Scientist: The target is a DUF3597 domain-containing protein from Verrucomicrobiae.

Target sequence: MSKFSQLMGRISGKTEEAVAEDSTSPVADMDVAARLTALAGENTEELDWKRSIVDLLKLVGMDTSYGARKELALELGYLQAEIDSKGSAEMNLWLHGEVLKKLVENGATVPAELLG

Starting minibinder: QITLTPEQQQQAADMFDSMGEREFKRFFGQLSDESGAKIYEKMSKKQKKELKKKYPYYYYYYYDYLN

Backbone model:
């Protein structure tokens, strides 16, 4: 299962098996901002998923490491050549925005101010 | 891009409290990612809270870069 599909499943609360078997998006018709805000409220750490890809991944229980972020970015279409030329900080900014955009493409509702 | 010595990085962190917005953005906008991250690391906990409040873009740029 792709890293992005895992992310969608983690947001929705579905197991990996349920996500793999379901032909509909795990986040279809979901208010993702409300869902992530609720998760943040349950967390003892103050995680700012609206601004940080590291905090977003931590909030949903995924690997936050550079390697994991790079793998996800490459999966979503970021180029190794861009990492080499622009560095990982630019990759992180792009990845945060691209994850939110892809959630909307998969049927989620995300407030326009978060989409860049 | 400007690369700073460790001494210059500490000086920049010390001066953060007195920088205006225009001066801050001009100075940090010229830095290599590594140099900006080193200045961020030298900032006190109080300074990082102020950075997050005033310049959340720069705070999370370096926060995500270093993690």

Colleague: All the structures and binding outcomes here are computer predictions, not measurements.

Scientist: What does Asp64Tyr do in the binder's fifth helix?

Colleague: Predicted affinity falls sharply. Asp64 hydrogen-bonds to the target's Ser52 and Ile53 backbone, and its own backbone bonds to Arg69 and Asn92. With tyrosine, no reliable complex emerges, probably because a bulky ring cannot fit this polar network.

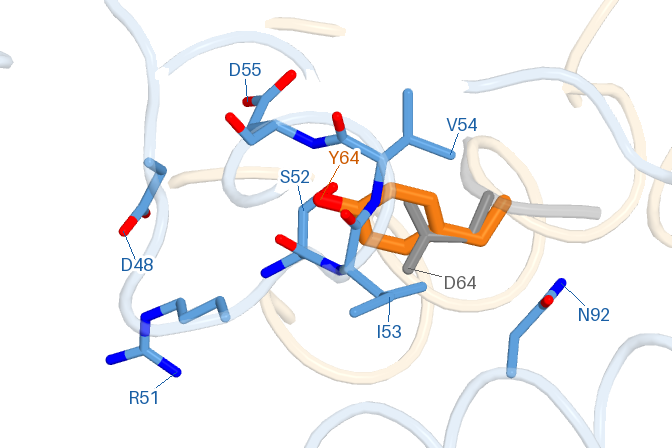
Asp64Tyr overlaid on the parent's pose near target Ser52, Ile53 and Asn92, with the old side chain gray, the new one orange and target residues blue. Here and below, any dashes link polar atoms that lie close in one sampled model; the text follows the consensus of the predictions, so the two can differ.

Scientist: How about Tyr61Arg, in the same helix?

Colleague: This candidate is predicted to bind more tightly and becomes the parent. Tyrosine rests against target Ala89 and Leu93. Arginine gives up Leu93 but keeps Ala89 and forms a salt bridge with Glu90, a likely source of the gain. Binder Asp33 also meets Ala89 now, and binder Asn67 gains a backbone hydrogen bond to target Arg69.

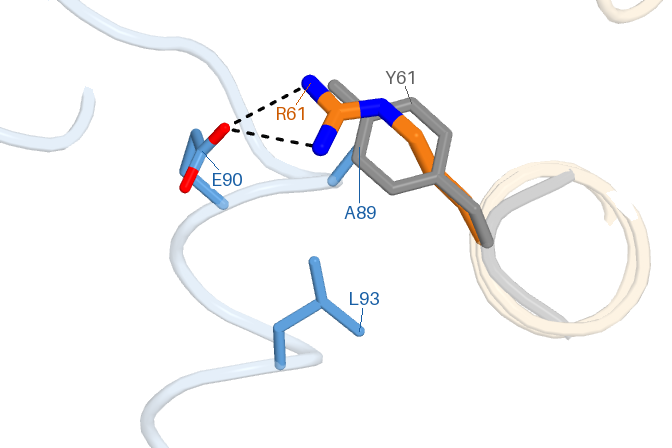
Tyr61Arg beside target Ala89, Glu90 and Leu93.

Scientist: And Tyr60Phe, next door?

Colleague: It is expected to reduce affinity greatly. Tyr60 lies against the target's loop residues Asp48, Arg51 and Ser52, hydrogen-bonding to Asp48. Phenylalanine yields no dependable binding arrangement, suggesting that the hydroxyl matters.

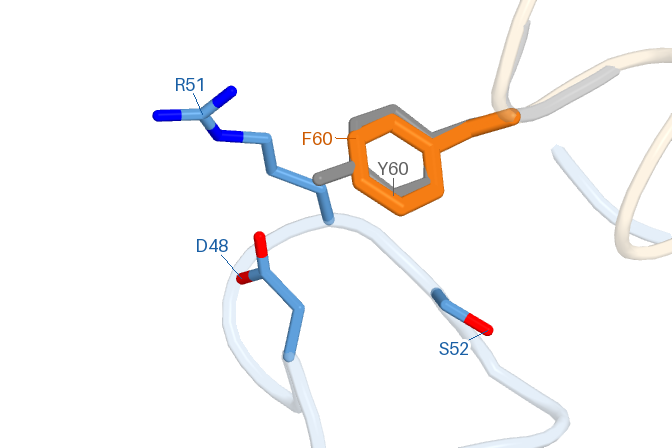
Tyr60Phe with target Asp48, Arg51 and Ser52.

Scientist: What happens with Tyr63Thr?

Colleague: The calculation strongly disfavors it. Tyr63 touches target Ser52 and hydrogen-bonds to Asp55. Threonine also has a hydroxyl but is probably too short to reach, and the binder's placement becomes uncertain.

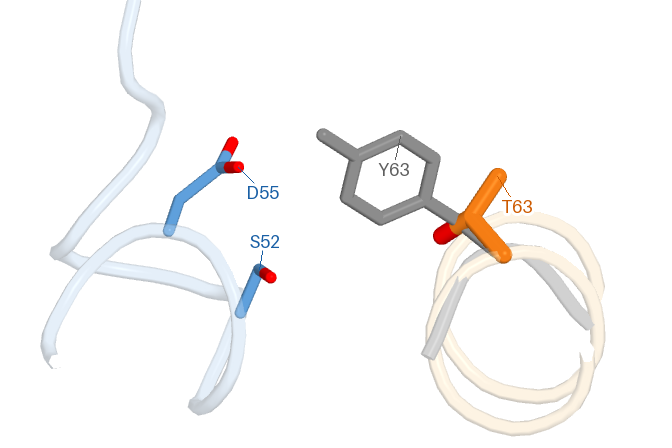
Tyr63Thr overlaid on the parent's pose, by target Ser52 and Asp55.

Scientist: What about Tyr65Arg?

Colleague: Predicted affinity is much lower. Tyr65 covers target Ala89, whereas the arginine candidate has no convincing docked position. A flexible, charged side chain may be a poor substitute for a ring against that methyl group.

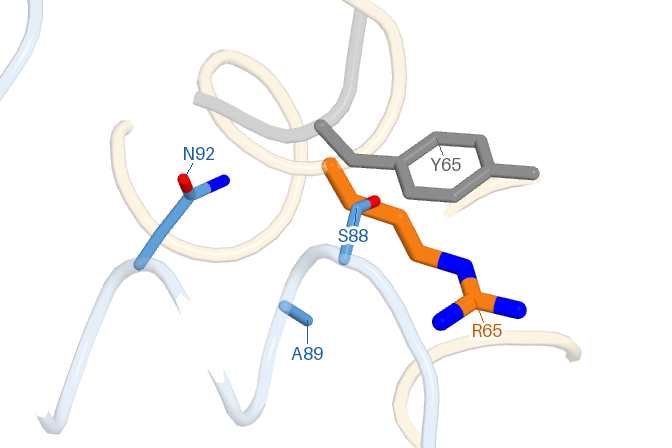
Tyr65Arg near target Ser88, Ala89 and Asn92.

Scientist: How does Tyr60His fare?

Colleague: It is predicted to bind far more weakly, with no trustworthy complex. Histidine can donate a hydrogen bond, but its shorter reach may not reproduce tyrosine's fit against target Asp48, Arg51 and Ser52.

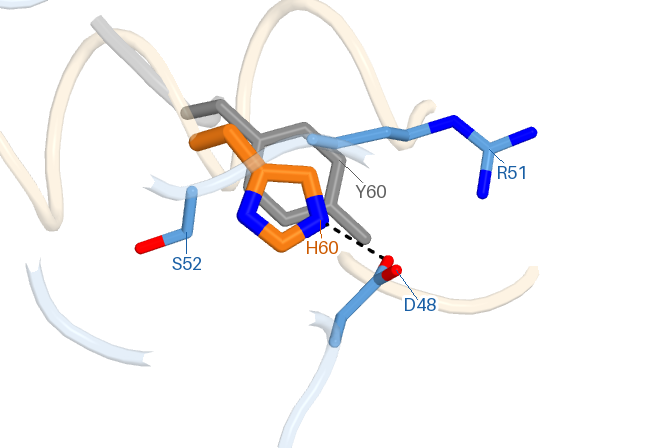
Tyr60His beside target Asp48, Arg51 and Ser52.

Scientist: Suppose the charge is reversed with Arg61Asp?

Colleague: Predicted affinity falls steeply, and the binding arrangement is unresolved. The parent's arginine pairs with target Glu90. Aspartate cannot make that salt bridge and would presumably repel the glutamate.

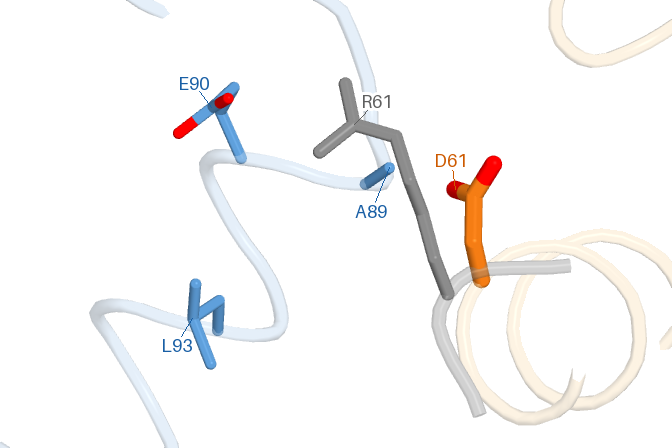
Arg61Asp with target Ala89, Glu90 and Leu93.

Scientist: What does Asp33Tyr do in the binder's third helix?

Colleague: It is heavily disfavored by the calculation. Asp33 sits against target Ala89, and with tyrosine the binder has no reliable placement. Crowding is possible, but that lone contact doesn't settle the cause.

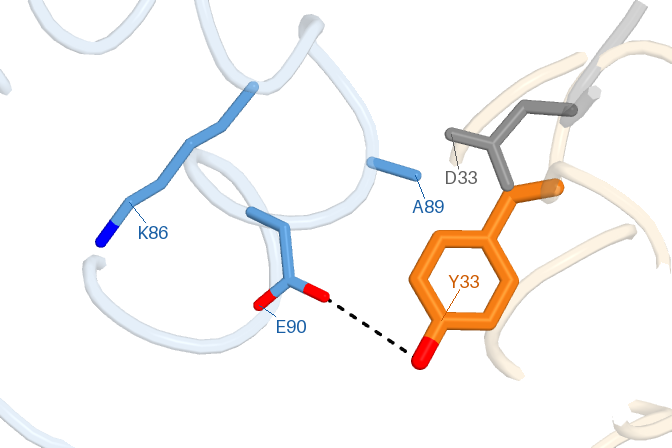
Asp33Tyr near target Lys86, Ala89 and Glu90.

Scientist: And Asn67Gln, at the binder's C-terminus?

Colleague: That is expected to enhance affinity, so it joins Arg61 in the parent. Both amides touch target Val54, and the backbone hydrogen bond to target Arg69 disappears. Glutamine reaches farther, but these contacts don't explain the gain.

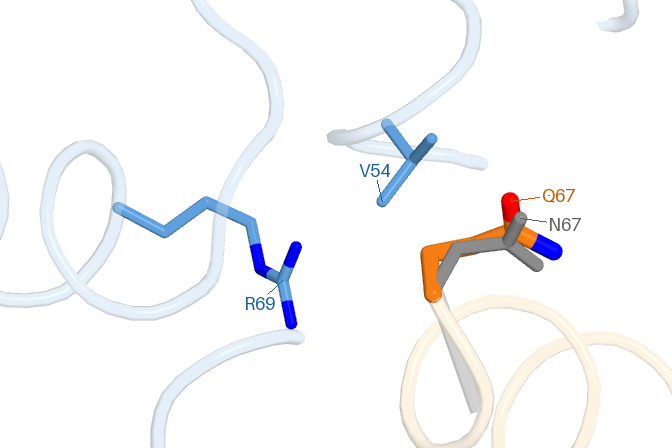
Asn67Gln beside target Val54 and Arg69.

Scientist: What comes of Tyr63Trp?

Colleague: Predicted affinity is far lower, and no credible complex forms. Tryptophan's broad, rigid rings probably cannot present a hydrogen-bond donor to target Asp55 as tyrosine does while also fitting beside Ser52.

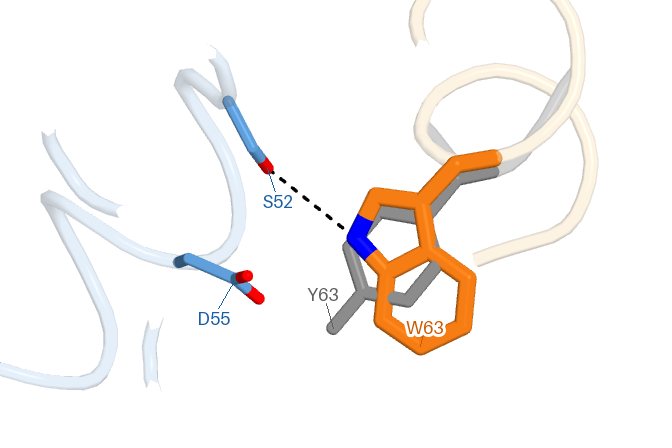
Tyr63Trp with target Ser52 and Asp55.

Scientist: How about Lys52Phe, in the binder's fourth helix?

Colleague: The candidate is predicted to bind much more weakly. In the parent, Lys52 forms a salt bridge with target Asp48. Phenylalanine offers that acid no partner, which may be why its docking is uncertain.

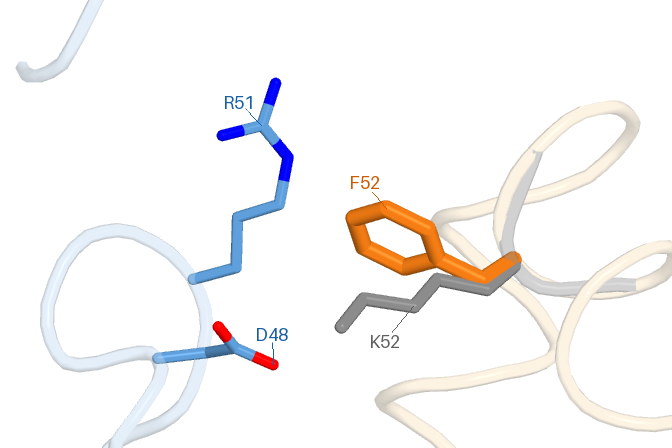
Lys52Phe overlaid on the parent's pose, near target Asp48 and Arg51.

Scientist: What about Asp33Ser?

Colleague: The calculation strongly disfavors it. Aspartate's contact with target Ala89 gives way to an unresolved interface. Serine is small, so bulk alone cannot explain the sensitivity here. The negative charge may matter, with target Lys86 nearby, though no salt bridge is evident.

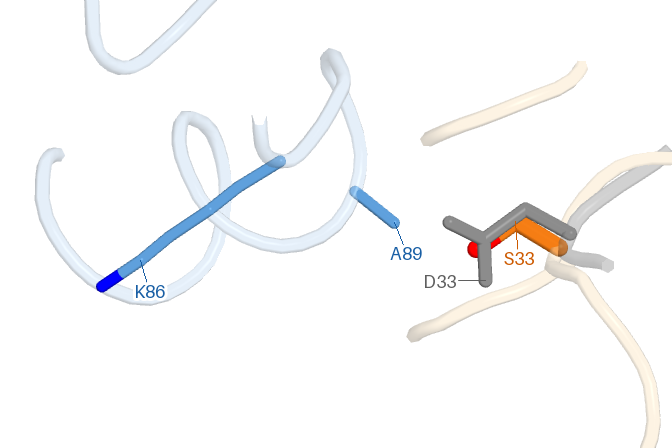
Asp33Ser beside target Lys86 and Ala89.

Scientist: And Tyr65Phe?

Colleague: Predicted affinity is essentially unchanged, and the parent keeps tyrosine. Either ring rests on target Ala89. Taken with the arginine result, this suggests that the ring matters and the hydroxyl is dispensable.

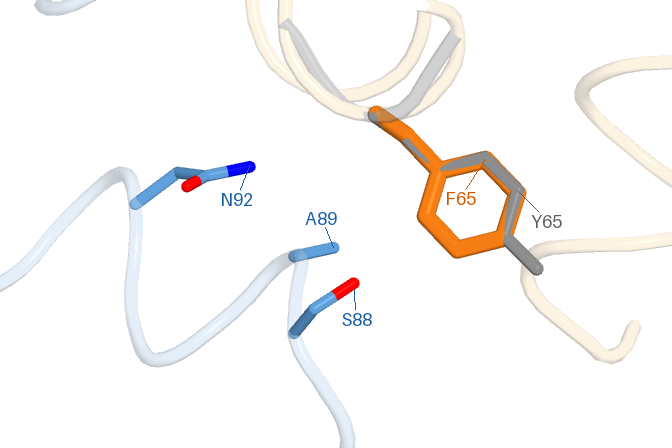
Tyr65Phe near target Ser88, Ala89 and Asn92.

Scientist: What does Tyr63Arg do?

Colleague: Predicted affinity rises, and this substitution is carried forward. Tyrosine's hydrogen bond to target Asp55 becomes a salt bridge, and arginine also hydrogen-bonds to target Ser52. Length, flexibility and positive charge plausibly supply what threonine and tryptophan cannot. Elsewhere, binder Gln67 gains a hydrogen bond to target Thr64, while binder Asp64 loses its bond to the target's Ile53 backbone and its packing against Ser52 and Asn92.

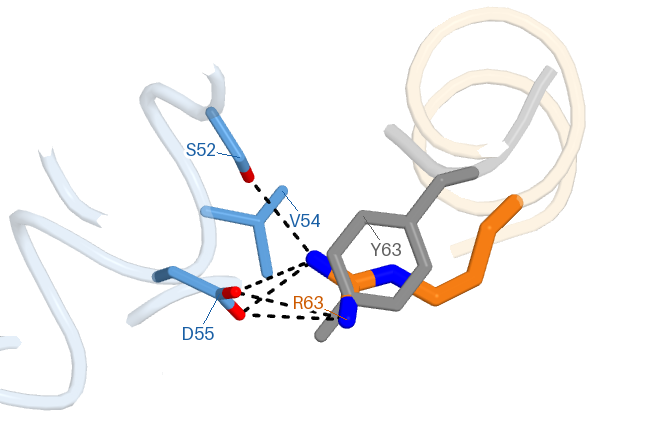
Tyr63Arg with target Ser52, Val54 and Asp55.

Scientist: How does Asp33His fare?

Colleague: It is expected to reduce affinity markedly. Where aspartate touches target Ala89, histidine leaves the binder without a dependable position. Like tyrosine and serine, it removes the negative charge, although that explanation remains tentative.

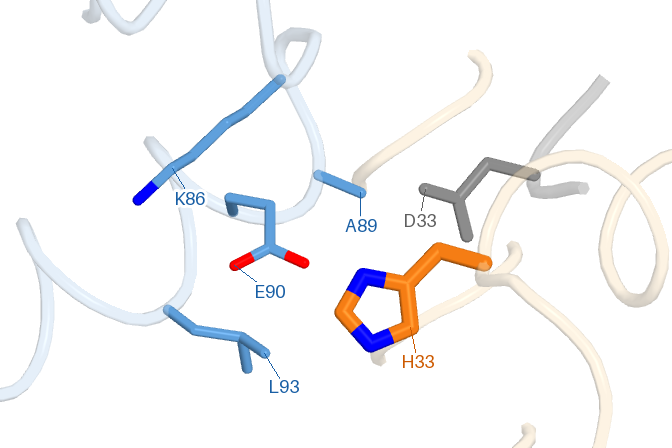
Asp33His near target Lys86, Ala89, Glu90 and Leu93.

Scientist: What about Tyr40Phe, in the binder's third helix?

Colleague: Predicted affinity stays about level, so the parent stands. Neither residue makes lasting contact with the target, which fits the lack of effect.

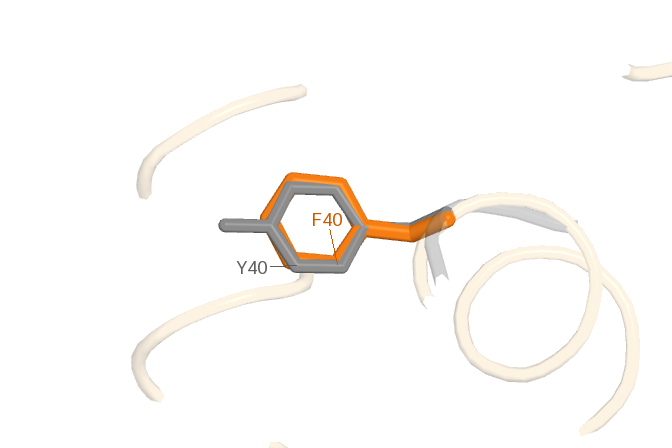
Tyr40Phe, with no target residue close enough to draw.

Scientist: And Gln67Pro?

Colleague: The candidate is predicted to bind far more weakly. Glutamine lies against target Val54 and Arg69 and hydrogen-bonds to Thr64, whereas proline only grazes Arg69. Binder Asp64 gains a backbone hydrogen bond to target Asn92, but binder Tyr57 and Tyr65 lose their contacts with target Leu93 and Ala89. Proline's constrained backbone may shift how the adjoining helix sits.

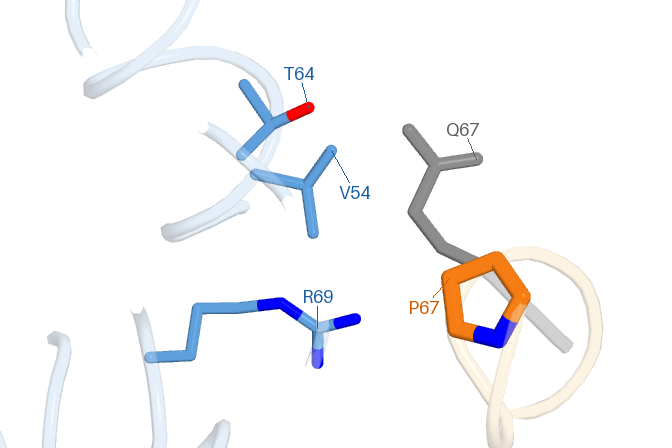
Gln67Pro beside target Val54, Thr64 and Arg69.

Scientist: Which design comes out best overall?

Colleague: The one carrying Tyr61Arg+Tyr63Arg+Asn67Gln. It is predicted to bind far more tightly than the starting minibinder, and its interface is modelled with confidence.

Final sequence: QITLTPEQQQQAADMFDSMGEREFKRFFGQLSDESGAKIYEKMSKKQKKELKKKYPYYYYRYRDYLQ

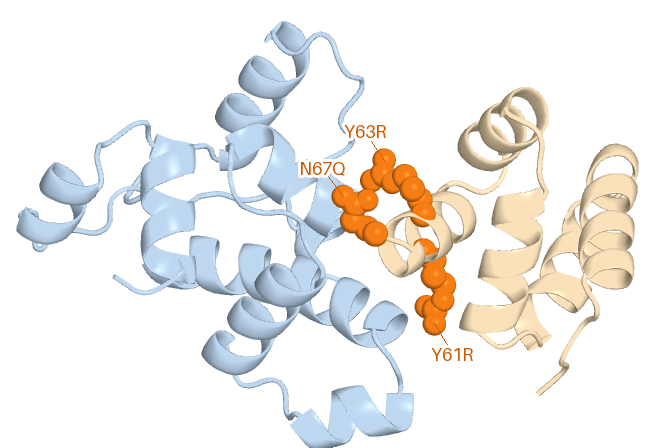
The final complex, with the target pale blue, the binder pale orange and the side chains that differ from the start as orange spheres.

Scientist: So what does this target want from a binder?

Colleague: The predictions favor an interface carried mainly by the binder's fifth helix, with arginines at 61 and 63 pairing with target Glu90 and Asp55. They favor a compact aspartate at binder position 64, bonding to target Ser52, and glutamine at 67, reaching target Val54, Thr64 and Arg69.

Binder position 65 takes tyrosine or phenylalanine against target Ala89. Position 60 prefers tyrosine against the target's Asp48, Arg51 and Ser52, even though its hydrogen bond is absent from the final model. Binder Asp33 and Lys52 are also worth keeping, although the lysine's salt bridge is likewise missing there. Binder Pro56 and Tyr57 touch target Arg51 and Leu93, but alternatives are untested.

On the binder, the calculations argue against an acid at 61, threonine or tryptophan at 63, a bulky ring at 64, arginine at 65 and proline at 67. They also disfavor phenylalanine at 52 or 60, histidine at 60, and every replacement tried for Asp33.